Researcher: The target is cyclic pyranopterin monophosphate synthase.

Target sequence: MEFTHLNESGRARMVDVGGKDDTNREATARACIKMNRETISMIRDGQMKKGDVLSVAQVGGIMGAKRTSDIIPMCHNIFISGVDIEFKLHEEEIEISAVAKTRGKTGIEMEALTAVSVAALTIYDMCKAVDKGMVISDIMLIKKTGGKSGDYERESI

Starting minibinder: NEEKEKMREILEFADNIVYNILTALRDKRDDAKYAHVMMKYYGDPNSEKDRAIIRFLEGLIKFLKFQIRFYERLLEFIQRKLAELQ

The two are predicted to dock like this:
Amino acid sequence: MEFTHLNESGRARMVDVGGKDDTNREATARACIKMNRETISMIRDGQMKKGDVLSVAQVGGIMGAKRTSDIIPMCHNIFISGVDIEFKLHEEEIEISAVAKTRGKTGIEMEALTAVSVAALTIYDMCKAVDKGMVISDIMLIKKTGGKSGDYERESI
Amino acid sequence: NEEKEKMREILEFADNIVYNILTALRDKRDDAKYAHVMMKYYGDPNSEKDRAIIRFLEGLIKFLKFQIRFYERLLEFIQRKLAELQ
Repeated sequence: MEFTHLNESGRARMVDVGGKDDTNREATARACIKMNRETISMIRDGQMKKGDVLSVAQVGGIMGAKRTSDIIPMCHNIFISGVDIEFKLHEEEIEISAVAKTRGKTGIEMEALTAVSVAALTIYDMCKAVDKGMVISDIMLIKKTGGKSGDYERESI
Repeated sequence: NEEKEKMREILEFADNIVYNILTALRDKRDDAKYAHVMMKYYGDPNSEKDRAIIRFLEGLIKFLKFQIRFYERLLEFIQRKLAELQ
């Protein structure tokens, strides 16, 4: 519990800045990784030598989100309530989506963006032996809620 | 108004407790998933011990997911009641 001193009349005031001023904050980020149709099939069928590509990428993305303040110099350490990562396989790409949640005074969009970025890098690492031309693209914020400056939602596409 | 404010305070306290439980459960789930990935990649598939650890982690992950779902529903209930007091 921290004190906030406001003294127009010469009296100290005690303000609980903990849970009372915090908001529920949520951010959704997206990324894509493009790859050969054959690579997609190998991932779908569980034929990668290093194991289940999407399970490993999920773990990697969650680790990335939790370490965002260690990697992005101006990001503060944030208490993360949860990070969930999902994948959608298309013919020649994997769509990566991350939802990050916190309760606090600081937005969580950088953690969501880091999650999809590291998940994409993890997919790249696991598949690079069989697909040399993969492209990671479209790392973007999709939606953010709970901030005092208002919500954000990216228009379609 | 006094009763409404007391109810709000009780619900806010409950919300904080359940939120902290959820956060801890999610952290444990994430740790179990990490250990599971590591055992699947680095473990010896011919080791009965390693196979048992993998099965244990799979069960633990399922159990933690069930617990998370329960507390998410409880948190939603508390938050609905808080919204009704607005």

Modeller: All structures and outcomes here are model predictions, untested by experiment.

Researcher: What does Y19->F do in the binder's first helix?

Modeller: It is predicted to strengthen binding. Tyrosine lies against target S81 and R103 and hydrogen-bonds to the R103 backbone. Phenylalanine gives up that bond, keeps both neighbours and adds F79, so nonpolar packing seems worth more here than the hydroxyl. This mutant becomes the working design.

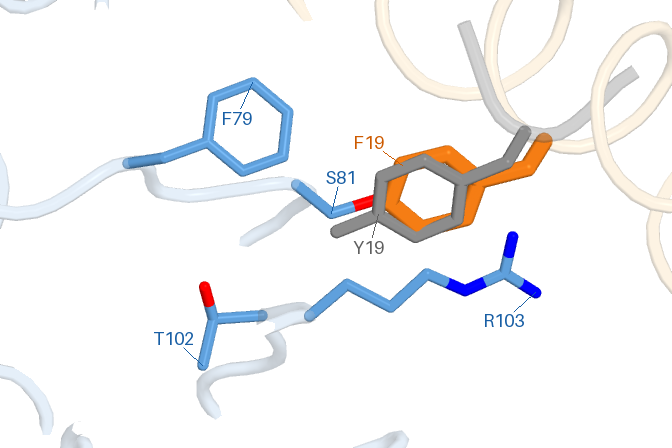
Y19->F near target F79, S81 and R103, with the old side chain gray, the new one orange and target residues blue. Only one of the repeated predictions is pictured each time, with dashes for its possible hydrogen bonds; only those that persist from model to model count as bonds in the text.

Researcher: And R26->W, further along that helix?

Modeller: The predicted effect is negative. Arginine hydrogen-bonds to target S81, though it sits near the similarly charged K101. Tryptophan rests on S81 and G82 instead, while binder F19 loses target F79 and binder T23 loses its S81 bond. The bulky ring probably unsettles its neighbours, so R26 stays.

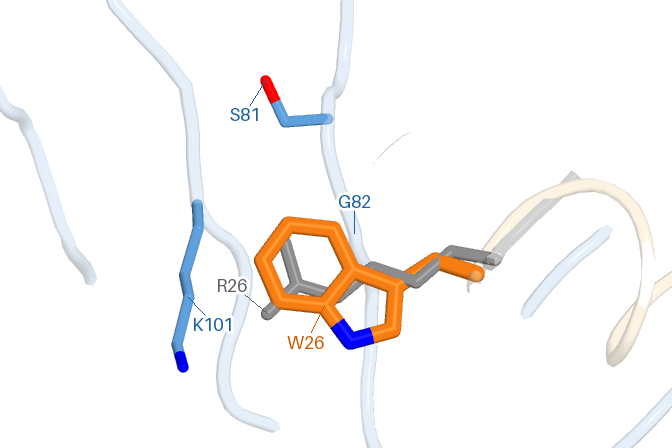
R26->W with target S81, G82 and K101.

Researcher: How does D30->E fare?

Modeller: It is strongly disfavored by the calculation. Aspartate sits against target I62 and forms a salt bridge with K66. With glutamate, no reliable binding arrangement emerges. The charge is unchanged, which suggests that the extra length is the problem.

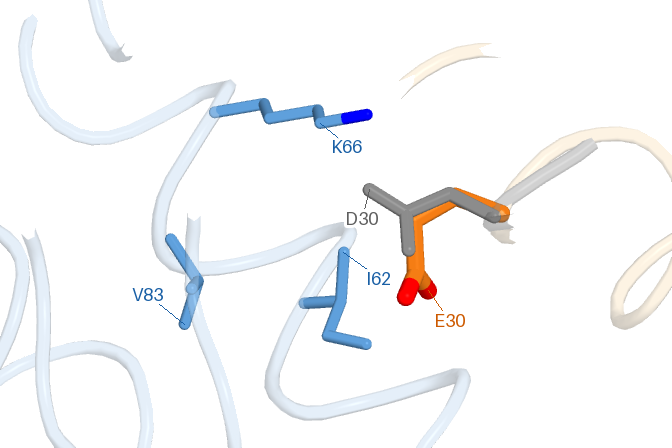
D30->E overlaid on the working design's pose, with target I62, K66 and V83.

Researcher: What about Y41->P?

Modeller: That mutant is inferior by the score. Tyrosine both packs against and hydrogen-bonds to K50 in a target loop, whereas proline hardly reaches it. Proline also lacks the backbone NH that helices use, which may add to the cost.

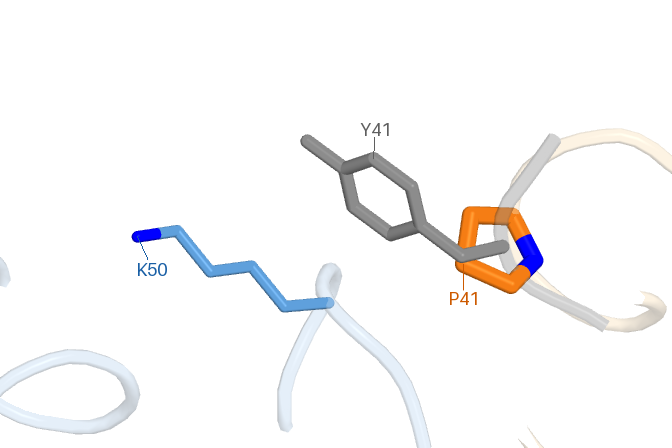
Y41->P beside target K50.

Researcher: Suppose N16->V and V37->L come together?

Modeller: The pair is predicted to weaken binding considerably. Either residue at binder position 16 only grazes target R103. V37 nestles against S55, V56 and V59 on a target helix, and leucine loses S55. It may fit that surface less well, but the two substitutions cannot be separated.

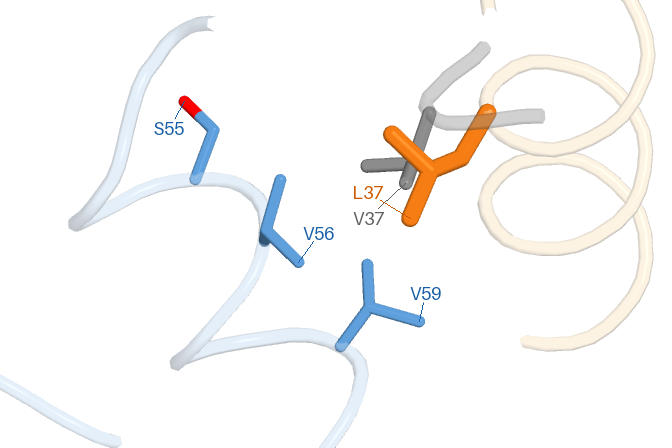
V37->L with target S55, V56 and V59.

Researcher: What comes of T23->V with Y41->W?

Modeller: The score is essentially unchanged. Valine keeps threonine's contact with target F79 and replaces its hydrogen bond to S81 with packing; binder R26 also loses a bond to S81. Tryptophan still lies on target K50, now with a backbone hydrogen bond. Gains and losses may cancel, and neither substitution is kept.

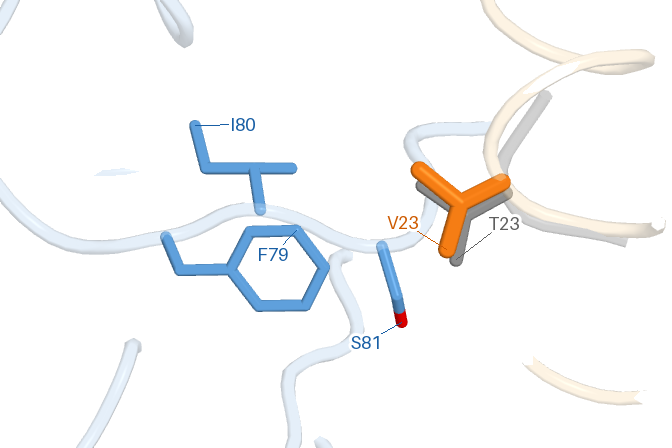
T23->V with target F79, I80 and S81.

Researcher: And E9->A with K33->L?

Modeller: The predicted effect is positive. Binder position 9 has no lasting target contact either way. K33 hydrogen-bonds to target Q58, while leucine only brushes Q58, V59 and I62. These contacts don't explain the gain. Alanine and leucine both suit helices, which might help, but neither can take sole credit. Both join F19 in the working design.

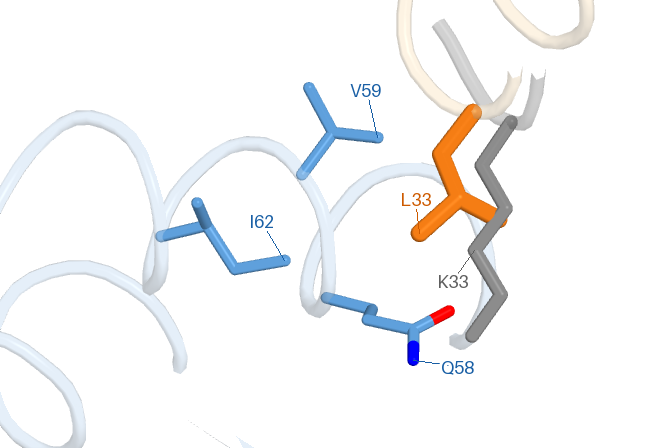
K33->L with target Q58, V59 and I62.

Researcher: What happens with F19->W and V37->F?

Modeller: The calculation disfavors them heavily. Tryptophan keeps target S81 and R103 but exchanges F79 for T102. Phenylalanine at 37 retains only V56, losing S55 and V59, and the binder shifts on the target. One or both larger side chains may be too bulky for the original fit.

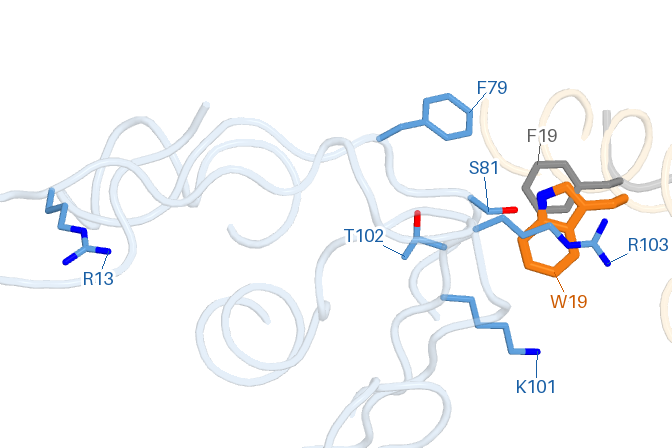
F19->W with target residues including F79, S81, T102 and R103.

Researcher: How about Y34->E?

Modeller: Predicted binding stays about the same. Tyrosine covers target V59 and M63, while glutamate touches only V59. The ring's contact with M63 therefore looks dispensable, though with nothing gained, the working design keeps Y34.

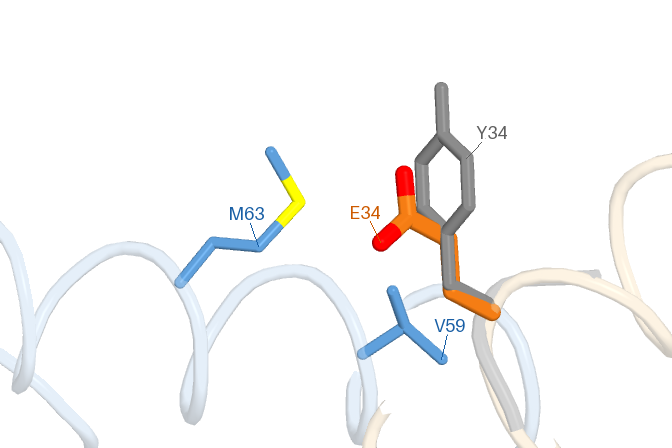
Y34->E with target V59 and M63.

Researcher: What is the effect of T23->F with Y34->W?

Modeller: Together they are predicted to weaken binding. Phenylalanine keeps target F79 and reaches G10, but cannot make threonine's hydrogen bond to S81. Tryptophan covers the same V59 and M63 as tyrosine. Binder D27 also loses its salt bridge to target K66, so the added bulk may cost polar contacts, though which ring is responsible is unclear.

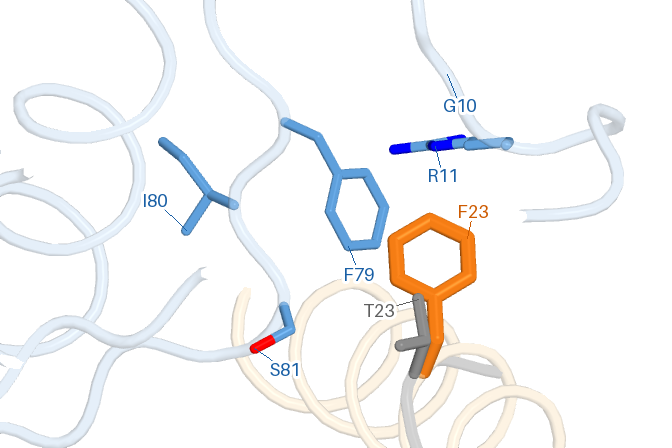
T23->F with target residues including G10, F79 and S81.

Researcher: And D15->I with D27->Q?

Modeller: The predicted effect is negative. D15 forms a salt bridge with target R103, and D27 another with K66. Isoleucine makes no stable contact, glutamine offers K66 just a hydrogen bond, and the binder moves. At least one of these charge pairs probably helps position the helix.

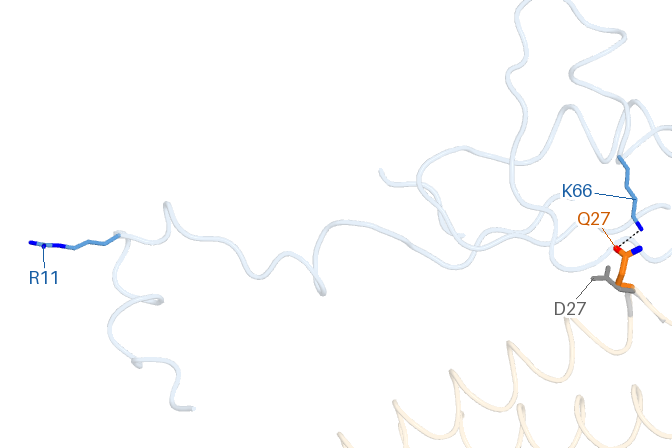
D27->Q with target R11 and K66.

Researcher: What does D31->Q do?

Modeller: The calculation is about neutral on it. Neither side chain engages the target consistently, which fits a position outside the main interface. D31 stays.

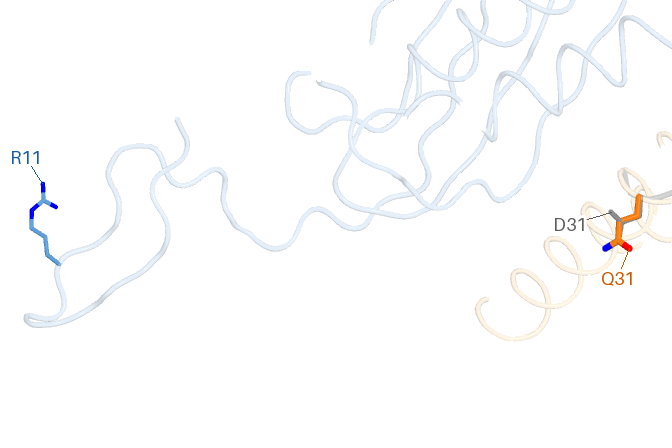
D31->Q with target R11.

Researcher: How does R29->E turn out?

Modeller: It is far inferior by the score. Arginine grips a target strand through a salt bridge to D84 and a hydrogen bond to the V83 backbone. Glutamate loses both and would be expected to repel D84. E72, on the binder's second helix, also ceases to lie near D84, but easing that like-charge encounter evidently doesn't compensate.

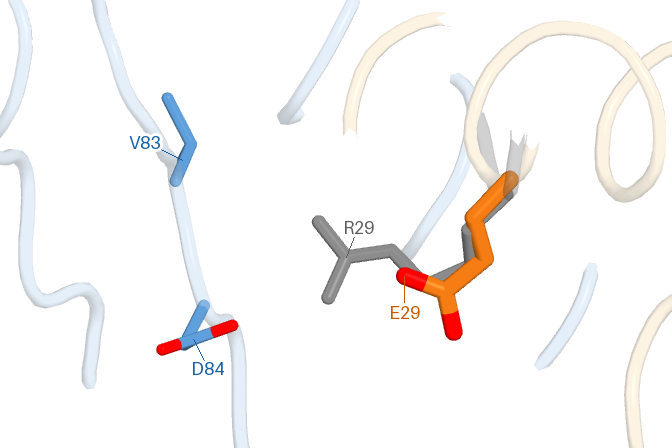
R29->E with target V83 and D84.

Researcher: What about F19->L with D30->S?

Modeller: This pair is disfavored by the calculation. Leucine keeps phenylalanine's target partners, F79, S81 and R103. Serine scarcely reaches I62 or K66, so the salt bridge goes, as does binder R29's bond to the target V83 backbone. Binder N16 gains a hydrogen bond to target R103, and binder T23 and R26 gain packing on target S81 and G82, respectively. Losing the aspartate plausibly outweighs these gains, although leucine may contribute.

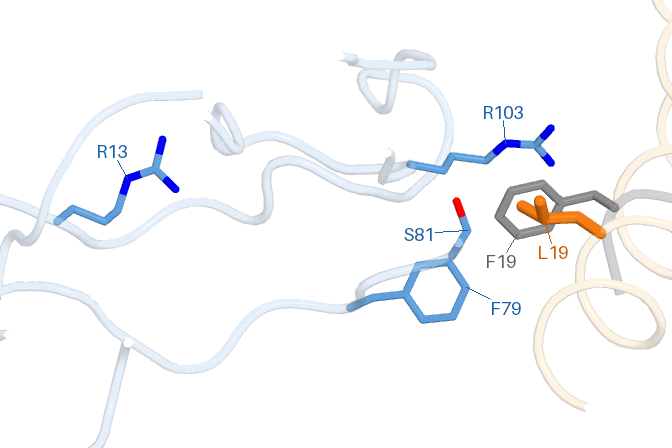
F19->L with target R13, F79, S81 and R103.

Researcher: And D30->Q?

Modeller: It is predicted to weaken binding sharply. Glutamine still touches target I62 and hydrogen-bonds to the V59 backbone, but the K66 salt bridge disappears, along with binder R29's bond to target V83. Taken with the glutamate and serine mutants, this suggests that the position needs both a short side chain and a negative charge.

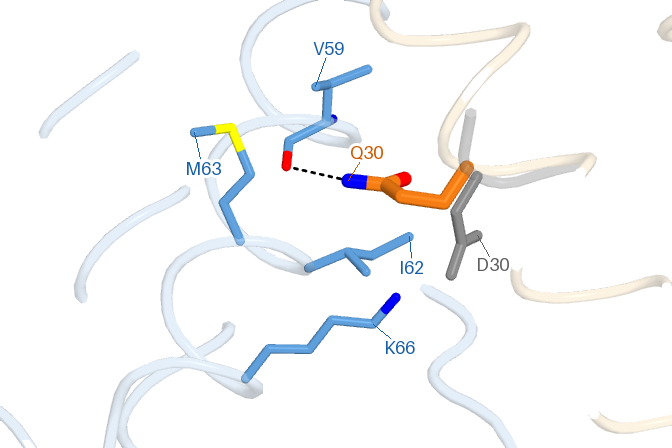
D30->Q with target V59, I62, M63 and K66.

Researcher: Which design is best overall?

Modeller: The one carrying E9->A, Y19->F and K33->L, which is far superior to the start by the score and has a confidently predicted interface.

Its sequence: NEEKEKMRAILEFADNIVFNILTALRDKRDDALYAHVMMKYYGDPNSEKDRAIIRFLEGLIKFLKFQIRFYERLLEFIQRKLAELQ

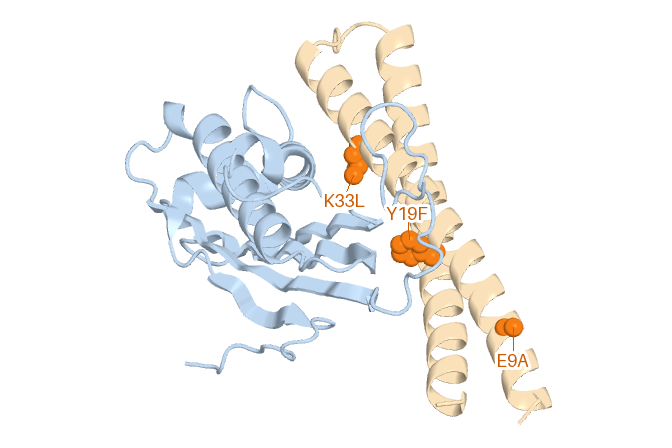
The final complex, with the target pale blue, the binder pale orange and side chains that differ from the start as orange spheres.

Researcher: What does this target want from a binder?

Modeller: The predictions favor a helix combining matched charges with closely fitting nonpolar side chains. The clearest requirements are binder R29 against target V83 and D84, and binder D30 against target I62 and K66. Binder D15 and D27 add salt bridges to target R103 and K66, though they are only tested together.

For packing, the calculation favors phenylalanine at binder position 19, on target F79, S81 and R103, and probably a compact valine at 37, on S55, V56 and V59. It also supports keeping a small residue at 23 and arginine at 26, both beside target S81, and an aromatic at 41 against K50. Binder positions 31 and 34 tolerate the substitutions tried singly, and A9 with L33 is favored as a pair.

The predictions argue against reversing the charge at 29, lengthening or neutralizing D30, and placing tryptophan at 26 or proline at 41. Large rings at 23 and 37 and tryptophan at 19 also look risky, although that evidence comes from paired substitutions.